# Side-chain replacements in a minibinder against an ASCH domain-containing protein

A tryptophan, the only one in the binding site, sits on a strand of the target, an ASCH domain-containing protein from Leuconostoc. The site also takes in the target's N-terminus and several loops. All structures and changes in binding described here come from computation, and none has been measured.

Target sequence: MTNTIISYWNNFCKQNNINNNTEFDAWSFGDGTSEMANNLSKLVVTGRKTATSSSLISYEYEDERMPEVNQYDIILDGSNQPVAVIQYTKIEIMPIKEVSEQFARNEGEGDLSLSYWYAVHKEFFSSELASWRKEFTDELMVVCQTFKLVDVRKL

Starting minibinder, 67 residues: MTPRERVQAVTSALMKEMRQPSRRQLQTILKMAKADTAEEFERLLREIVPDEDVRREFVARFREAMA

Folding the sequences together gives this model.
Amino acid sequence: MTNTIISYWNNFCKQNNINNNTEFDAWSFGDGTSEMANNLSKLVVTGRKTATSSSLISYEYEDERMPEVNQYDIILDGSNQPVAVIQYTKIEIMPIKEVSEQFARNEGEGDLSLSYWYAVHKEFFSSELASWRKEFTDELMVVCQTFKLVDVRKL
Amino acid sequence: MTPRERVQAVTSALMKEMRQPSRRQLQTILKMAKADTAEEFERLLREIVPDEDVRREFVARFREAMA
Repeated sequence: MTNTIISYWNNFCKQNNINNNTEFDAWSFGDGTSEMANNLSKLVVTGRKTATSSSLISYEYEDERMPEVNQYDIILDGSNQPVAVIQYTKIEIMPIKEVSEQFARNEGEGDLSLSYWYAVHKEFFSSELASWRKEFTDELMVVCQTFKLVDVRKL
Repeated sequence: MTPRERVQAVTSALMKEMRQPSRRQLQTILKMAKADTAEEFERLLREIVPDEDVRREFVARFREAMA
């Protein structure tokens, strides 16, 4: 698995004249299930999903760093296989109640509506917050991440 | 296989051992795949694997891969 991820990164860098010492993250979408990771990565590969969101507090609880604009990430499917390279174009932190219809559309889920996006993310963030003994409110700070698809892995 | 390719096989096995590493843990494993010394490899491994026996096993595999 790591050899496949590193080989894909090196090939991408070579094809794009990027120094392969450039840092990247590799990760999969969702709740830890293969099904969700497969479904959401497919939306990225098809160009339908160009945004994702996380709770701000999760970076503290998961001991993770936030992505930066221009950073490259490798998206993994439900089997931890690399499927795409994305590059972040915008990162904004805001209360969940302030998320725009356009951002919700860019996340590419369901009927693309803000109401669908809010319902799904309220459920996801509520479950996440409960694991840390915290309650969901409309003031929950979310990290809104916009990205572009830079490469789709060929098999 | 080159020594680097053998190390990447070791880190692939570690990723499998951990099953579903967090995003941070996976990033550390990818850094370990680039390590040049057993000291560097073990330092990174200590950040993500608390079990001393597992750490000892993977350090030994790294040394063998680089031999």

On the binder's first helix, Q8, T11, S12 and M15 meet the target's N-terminal residues. On its second helix, R23, R24, L26, Q27 and L30 cover target F24 to W27, the loop bearing D63 and E64, and the helical I5 and I6. Each mutant is made from the best design so far and compared with it.

## Q27R

Binding after Q27R is predicted to be stronger. On the second helix, the original glutamine hydrogen bonds to the backbone of target F24 and rests against D25. Arginine gives up that hydrogen bond and forms salt bridges with target D25 and E64, while lying against the like-charged R65.

Binder R23 loses its own salt bridges to target D25 and D73, though it still touches D25. The new charge pairing apparently outweighs these costs, and Q27R is carried forward.

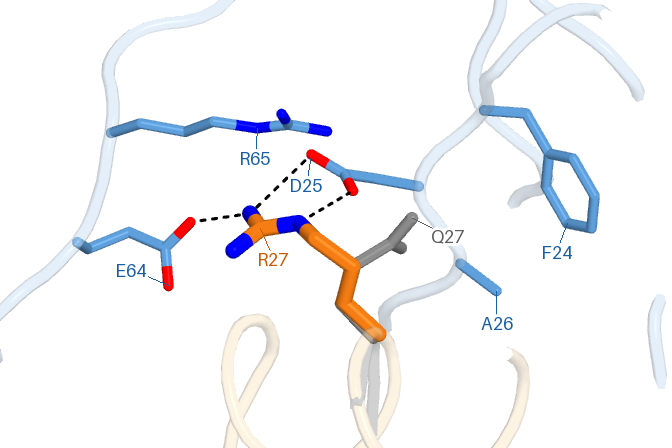
Q27R near target F24, D25, E64 and R65, with the old side chain in gray, the new one in orange and target residues in blue. Dashes in these pictures mark polar contacts in a single prediction; the description keeps to bonds found in a majority of the models.

## R27Y

With R27Y, predicted binding goes down sharply. Tyrosine finds a hydrogen bond to target E23, but the salt bridges to D25 and E64 disappear. Binder R23 also comes away from target D25, and the backbone of binder R24 loses a hydrogen bond to target E64. A neutral ring seems a poor substitute for a positive group among these carboxylates, so R27 stays.

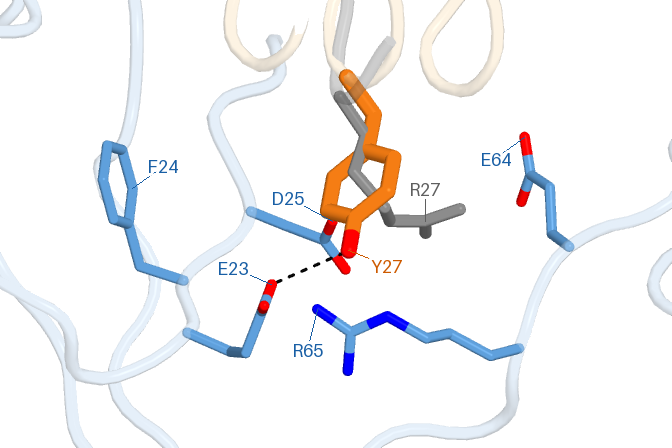
R27Y, with target E23, F24, D25, E64 and R65.

## R24E

R24E is expected to render the binder far less potent at binding the target. Binder R24, on the second helix, lies against target D63, and its backbone hydrogen bonds to E64. The mutant cannot be placed reliably on the target, so its contacts are unknown. Repulsion between glutamate and this acidic loop is a reasonable inference, and the arginine is retained.

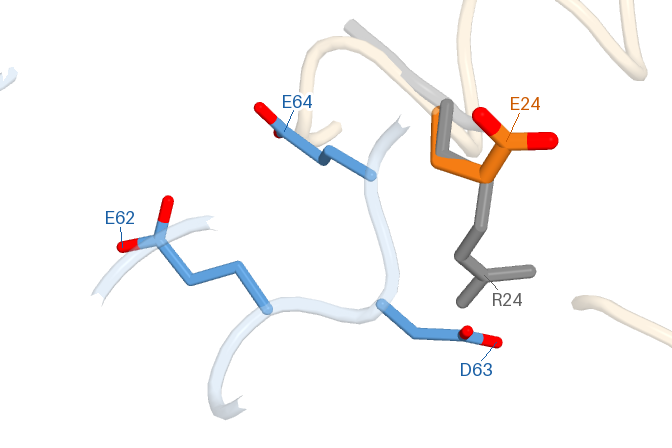
R24E beside target E62, D63 and E64.

## K16R

If the binder acquires K16R, the modelled complex is about as stable as before. Lysine at this first-helix position leans on target M1, and arginine does the same. Both are long and positively charged, and the larger head group finds no new partner. The best design so far keeps K16.

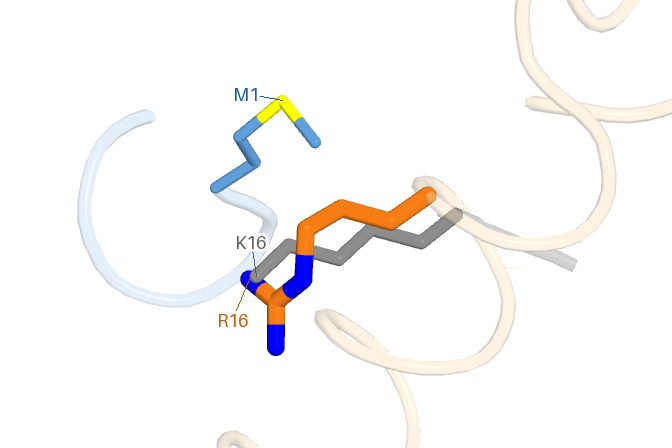
K16R next to target M1.

## L30M

The binder with L30M is predicted to underperform the best design so far. From the second helix, leucine fits against target T2, I5, I6 and F24, a largely hydrophobic patch. Methionine keeps T2 and I5 but misses I6 and F24, and binder R23 loses touch with target D25. A flexible, unbranched chain probably fills the patch less well, and the replacement is dropped.

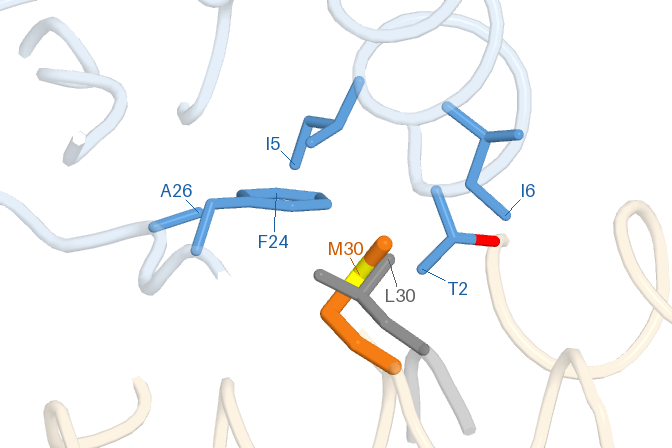
L30M among target T2, I5, I6 and F24.

## T11Q

Computed binding after T11Q is much weaker. Threonine, on the first helix, sits against target T2 and hydrogen bonds to it. No dependable arrangement of the complex emerges with glutamine, so new contacts cannot explain the loss. Glutamine can also form hydrogen bonds, but it may be too long for such close quarters. T11 remains.

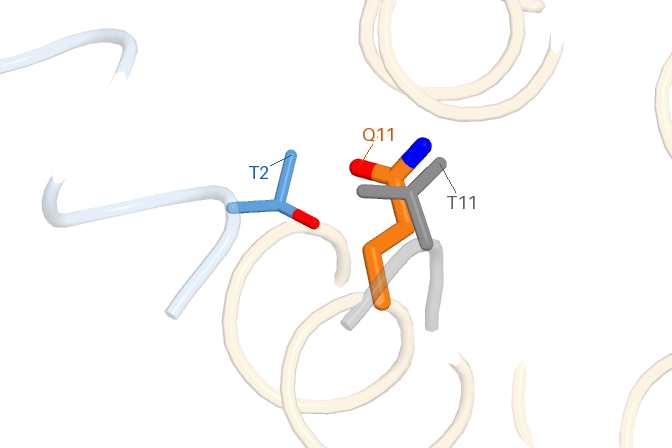
T11Q beside target T2.

## Q8D

With Q8D, predicted binding more or less stays put. Binder Q8, on the first helix, touches target N3 and I6 and hydrogen bonds through its backbone to T2. Aspartate hydrogen bonds to target T2 and the backbone of N3, but no longer reaches I6.

Elsewhere, binder S12 loses its hydrogen bonding to target T2, while binder Q20 gains a hydrogen bond to target S28 and binder K34 meets target I6. Gains and losses seem to cancel, and Q8 is kept.

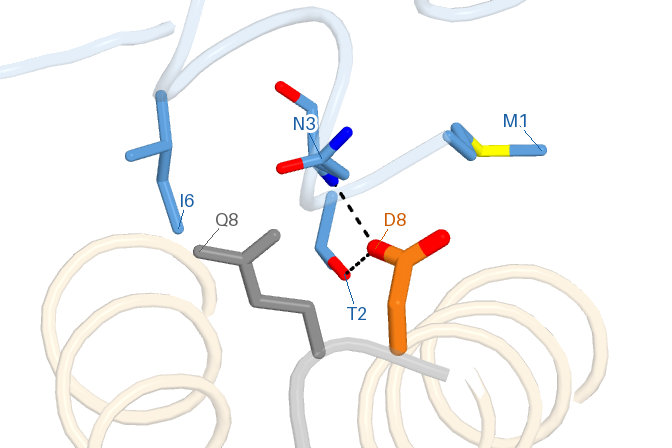
Q8D, with target M1, T2, N3 and I6.

## R19K

R19K leaves the binder's predicted potency at binding the target about unchanged. Binder R19, in the loop between the first and second helices, only grazes target N80. With lysine, the binder's backbone hydrogen bonds to N80. That bond brings no evident advantage, and the similar length and charge of the side chains may explain the tie. R19 stays.

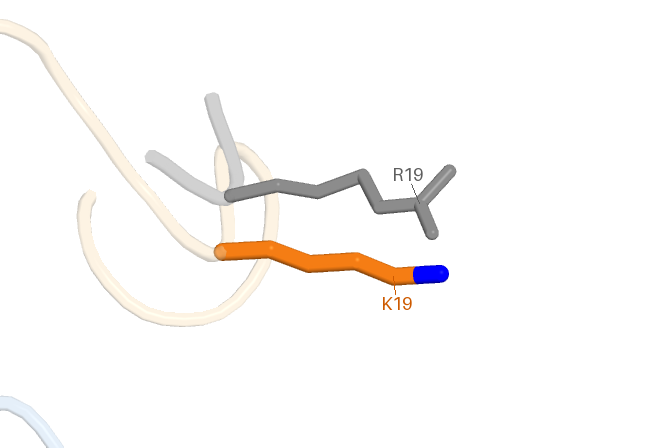
R19K, with no target residue close enough to be drawn.

## L30Q

Assuming the binder acquires L30Q, the complex is expected to be far less stable. The replacement removes the leucine that covers target T2, I5, I6 and F24, and where the mutant would sit is uncertain. Glutamine is close to leucine in size, but burying its amide against nonpolar groups probably costs hydrogen bonds with water. It is not adopted.

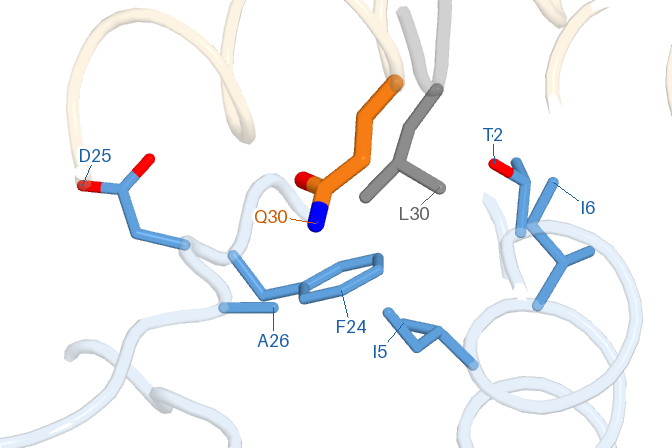
L30Q near target T2, I5, I6 and F24.

## L30V

The binder with L30V falls short of the best design so far in predicted binding. Valine retains target I6 and F24 but loses T2 and I5, the reverse of methionine. Binder Q8 and T11 also lose hydrogen bonds to target T2, and Q8 leaves target I6. Valine is suitably nonpolar but appears too short to span the patch, so leucine stays.

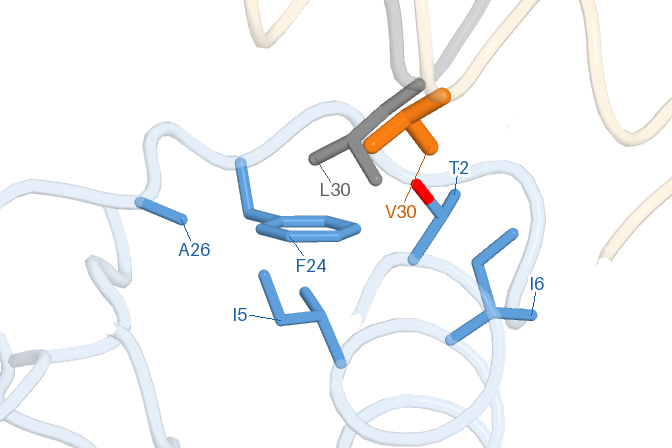
L30V, with target T2, I5, I6 and F24.

## L26I

Binding after L26I is modelled as stronger. Leucine and isoleucine at this second-helix position both rest on target A26, so the local contacts do not explain the gain.

The differences appear along the first helix. Binder E5 now touches target T2, and binder T11 moves its hydrogen bond from target T2 to N3. Binder Q8 leaves target N3 and lies against T2 without its backbone hydrogen bond. Isoleucine branches closer to the backbone and may subtly reseat the binder. L26I is carried forward with Q27R.

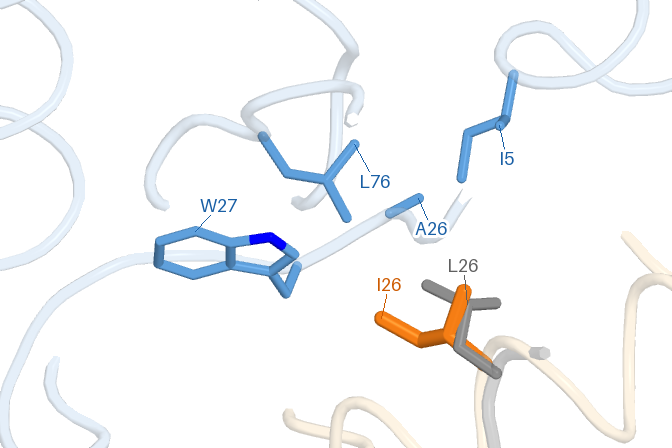
L26I among target I5, A26, W27 and L76.

## S22K

With S22K, predicted binding goes up. Serine, in the loop just before the binder's second helix, has no consistent contact with the target, and lysine only brushes target E62. So light a touch explains little, but charges attract at a distance, and lysine may benefit from the target's acidic run of E62, D63 and E64. S22K joins L26I and Q27R in the best design so far.

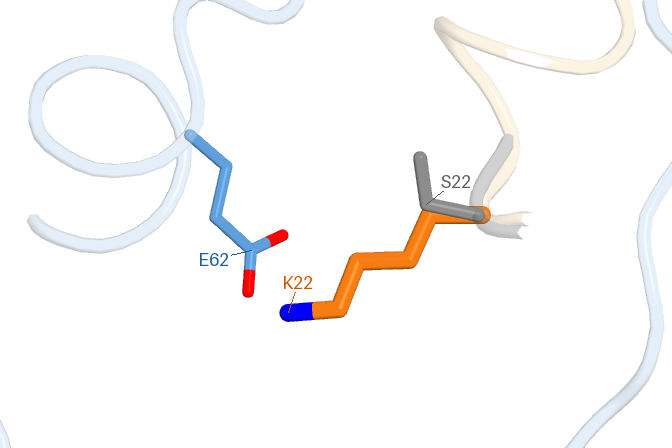
S22K near target E62.

## R27K

R27K is predicted to make the binder much less potent at binding the target. Lysine preserves the charge and the salt bridge to target D25, but loses the bridge to E64 and the contact with R65. Binder R24 now touches target E64, evidently without making up the difference. Arginine's longer reach and broad guanidinium group probably let it join carboxylates that lysine cannot span, and R27 is retained.

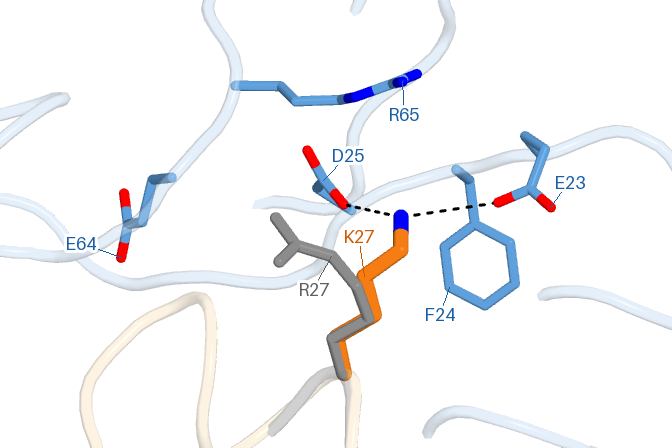
R27K, with target D25, E64 and R65.

## L30R

Should the binder acquire L30R, the computed complex is far less stable. In the best design so far, leucine contacts target I5, I6 and F24. Arginine stays against F24 and hydrogen bonds to its backbone, but abandons the isoleucines.

The first helix adjusts too: binder T11 shifts from target N3 to T2, binder S12 bonds to the backbone of target M1, and binder E5 leaves target T2. The new polar contacts seem not to repay the lost hydrophobic packing, and L30 stays.

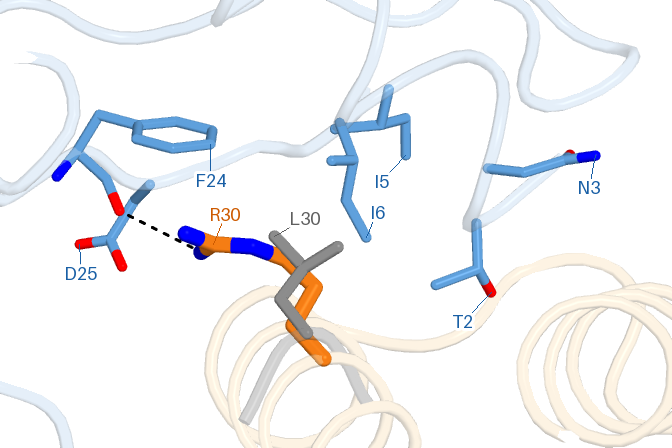
L30R beside target I5, I6, F24 and D25.

## R27E

The binder with R27E is expected to trail the best design so far by a wide margin. Glutamate forms a salt bridge with target R65, but forfeits those with D25 and E64 and brings a negative charge close to D25. On the first helix, binder E5, Q8 and T11 largely return to the contacts they had before L26I. The target's acids appear to matter more here than its nearby arginine, so the replacement is set aside.

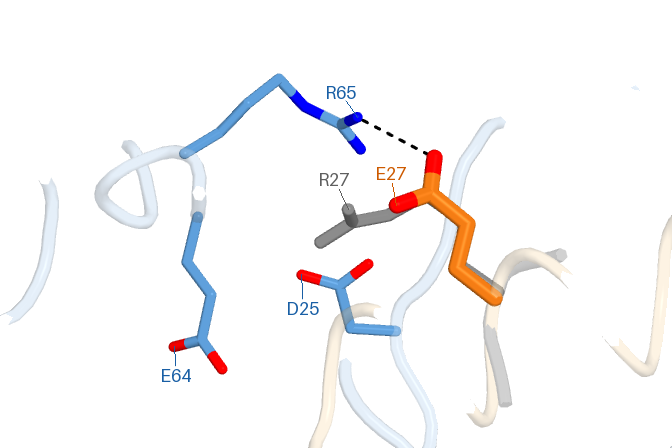
R27E among target D25, E64 and R65.

## R23V

Binding after R23V is predicted to be much weaker. Valine at this second-helix position touches target D25, W27 and E64, just as arginine does, while the first helix shifts as it does with R27E. The unchanged partners do not account for so large a loss. A short, neutral side chain may cover less of the tryptophan ring, and it gives up attraction to the surrounding acids. R23 is kept.

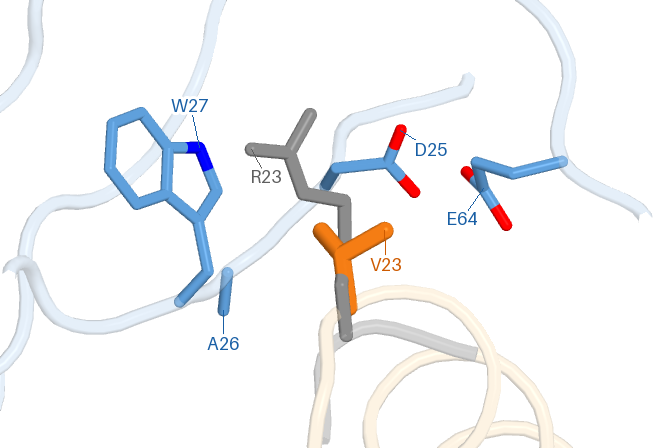
R23V, with target D25, A26, W27 and E64.

## R24E again

When R24E is made in the design that now includes L26I and S22K, predicted binding again falls steeply. This time the contacts can be read. Arginine lies against target D63, whereas glutamate sits against the like-charged E64. Binder R27 loses its salt bridge to target E64, and the first helix shifts as it does with R27E. This supports the inference that the acidic loop repels glutamate, and R24 remains.

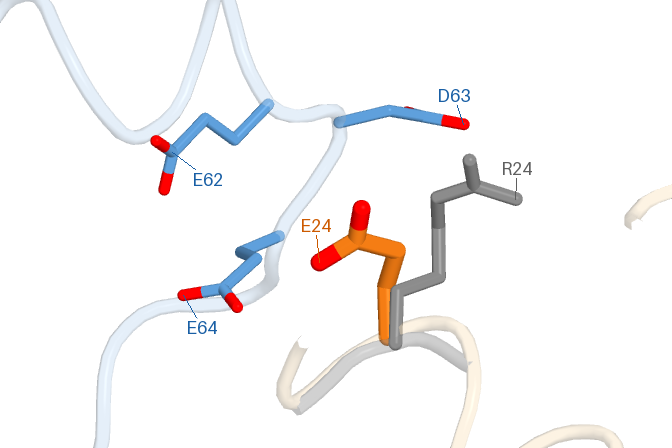
R24E near target E62, D63 and E64.

## R19I

R19I is computed to render the binder less potent at binding the target. In the best design so far, the backbone of binder R19 hydrogen bonds to target N80. Isoleucine makes no lasting contact, although binder Q20 now touches target G32. Since lysine is tolerated here in an earlier design, the loop may sit better with a flexible, charged side chain than with a branched, nonpolar one. R19 is kept.

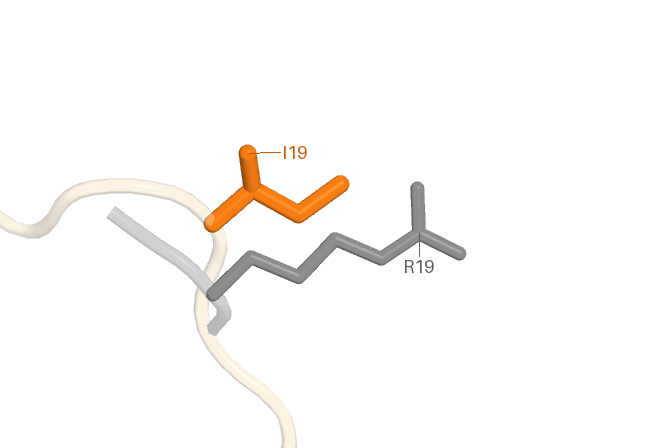
R19I, with no target residue near enough to appear.

## The resulting design

The best design overall carries S22K, L26I and Q27R. It is predicted to bind far better than the starting design, and its interface is modelled with confidence.

Final sequence: MTPRERVQAVTSALMKEMRQPKRRQIRTILKMAKADTAEEFERLLREIVPDEDVRREFVARFREAMA

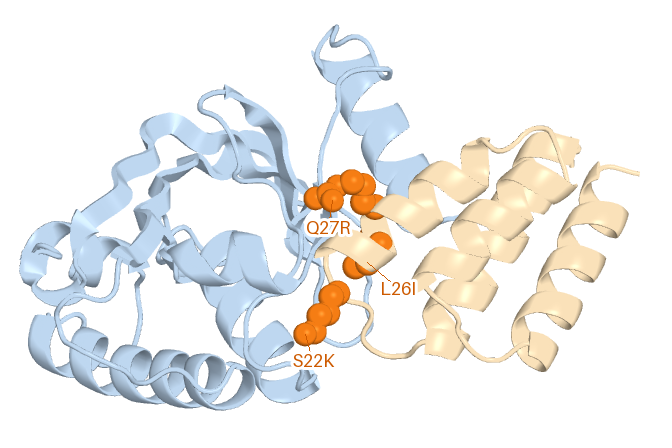
The whole final complex, with the target in pale blue, the binder in pale orange and the side chains changed by S22K, L26I and Q27R as orange spheres.

## What this target wants from a binder

The predictions favor positive charge facing target D25 and the loop from E62 to E64. Binder position 27 does best with arginine, which bridges target D25 and E64; glutamine does less well, and lysine, tyrosine and glutamate far less. They also favor arginine at binder positions 23 and 24 and lysine at 22. Valine at 23 and glutamate at 24 are to be avoided.

Beside these charges, the predictions favor hydrophobic side chains of particular shapes: isoleucine at binder position 26, against target A26, and leucine at binder position 30, against target I5, I6 and F24. At position 30, methionine and valine are costly, and glutamine and arginine much more so.

Near the target's N-terminus, they strongly favor threonine over glutamine at binder position 11, while Q8D and K16R make little difference. In the binder's loop, they favor arginine or lysine at position 19, close to target N80, with isoleucine best avoided.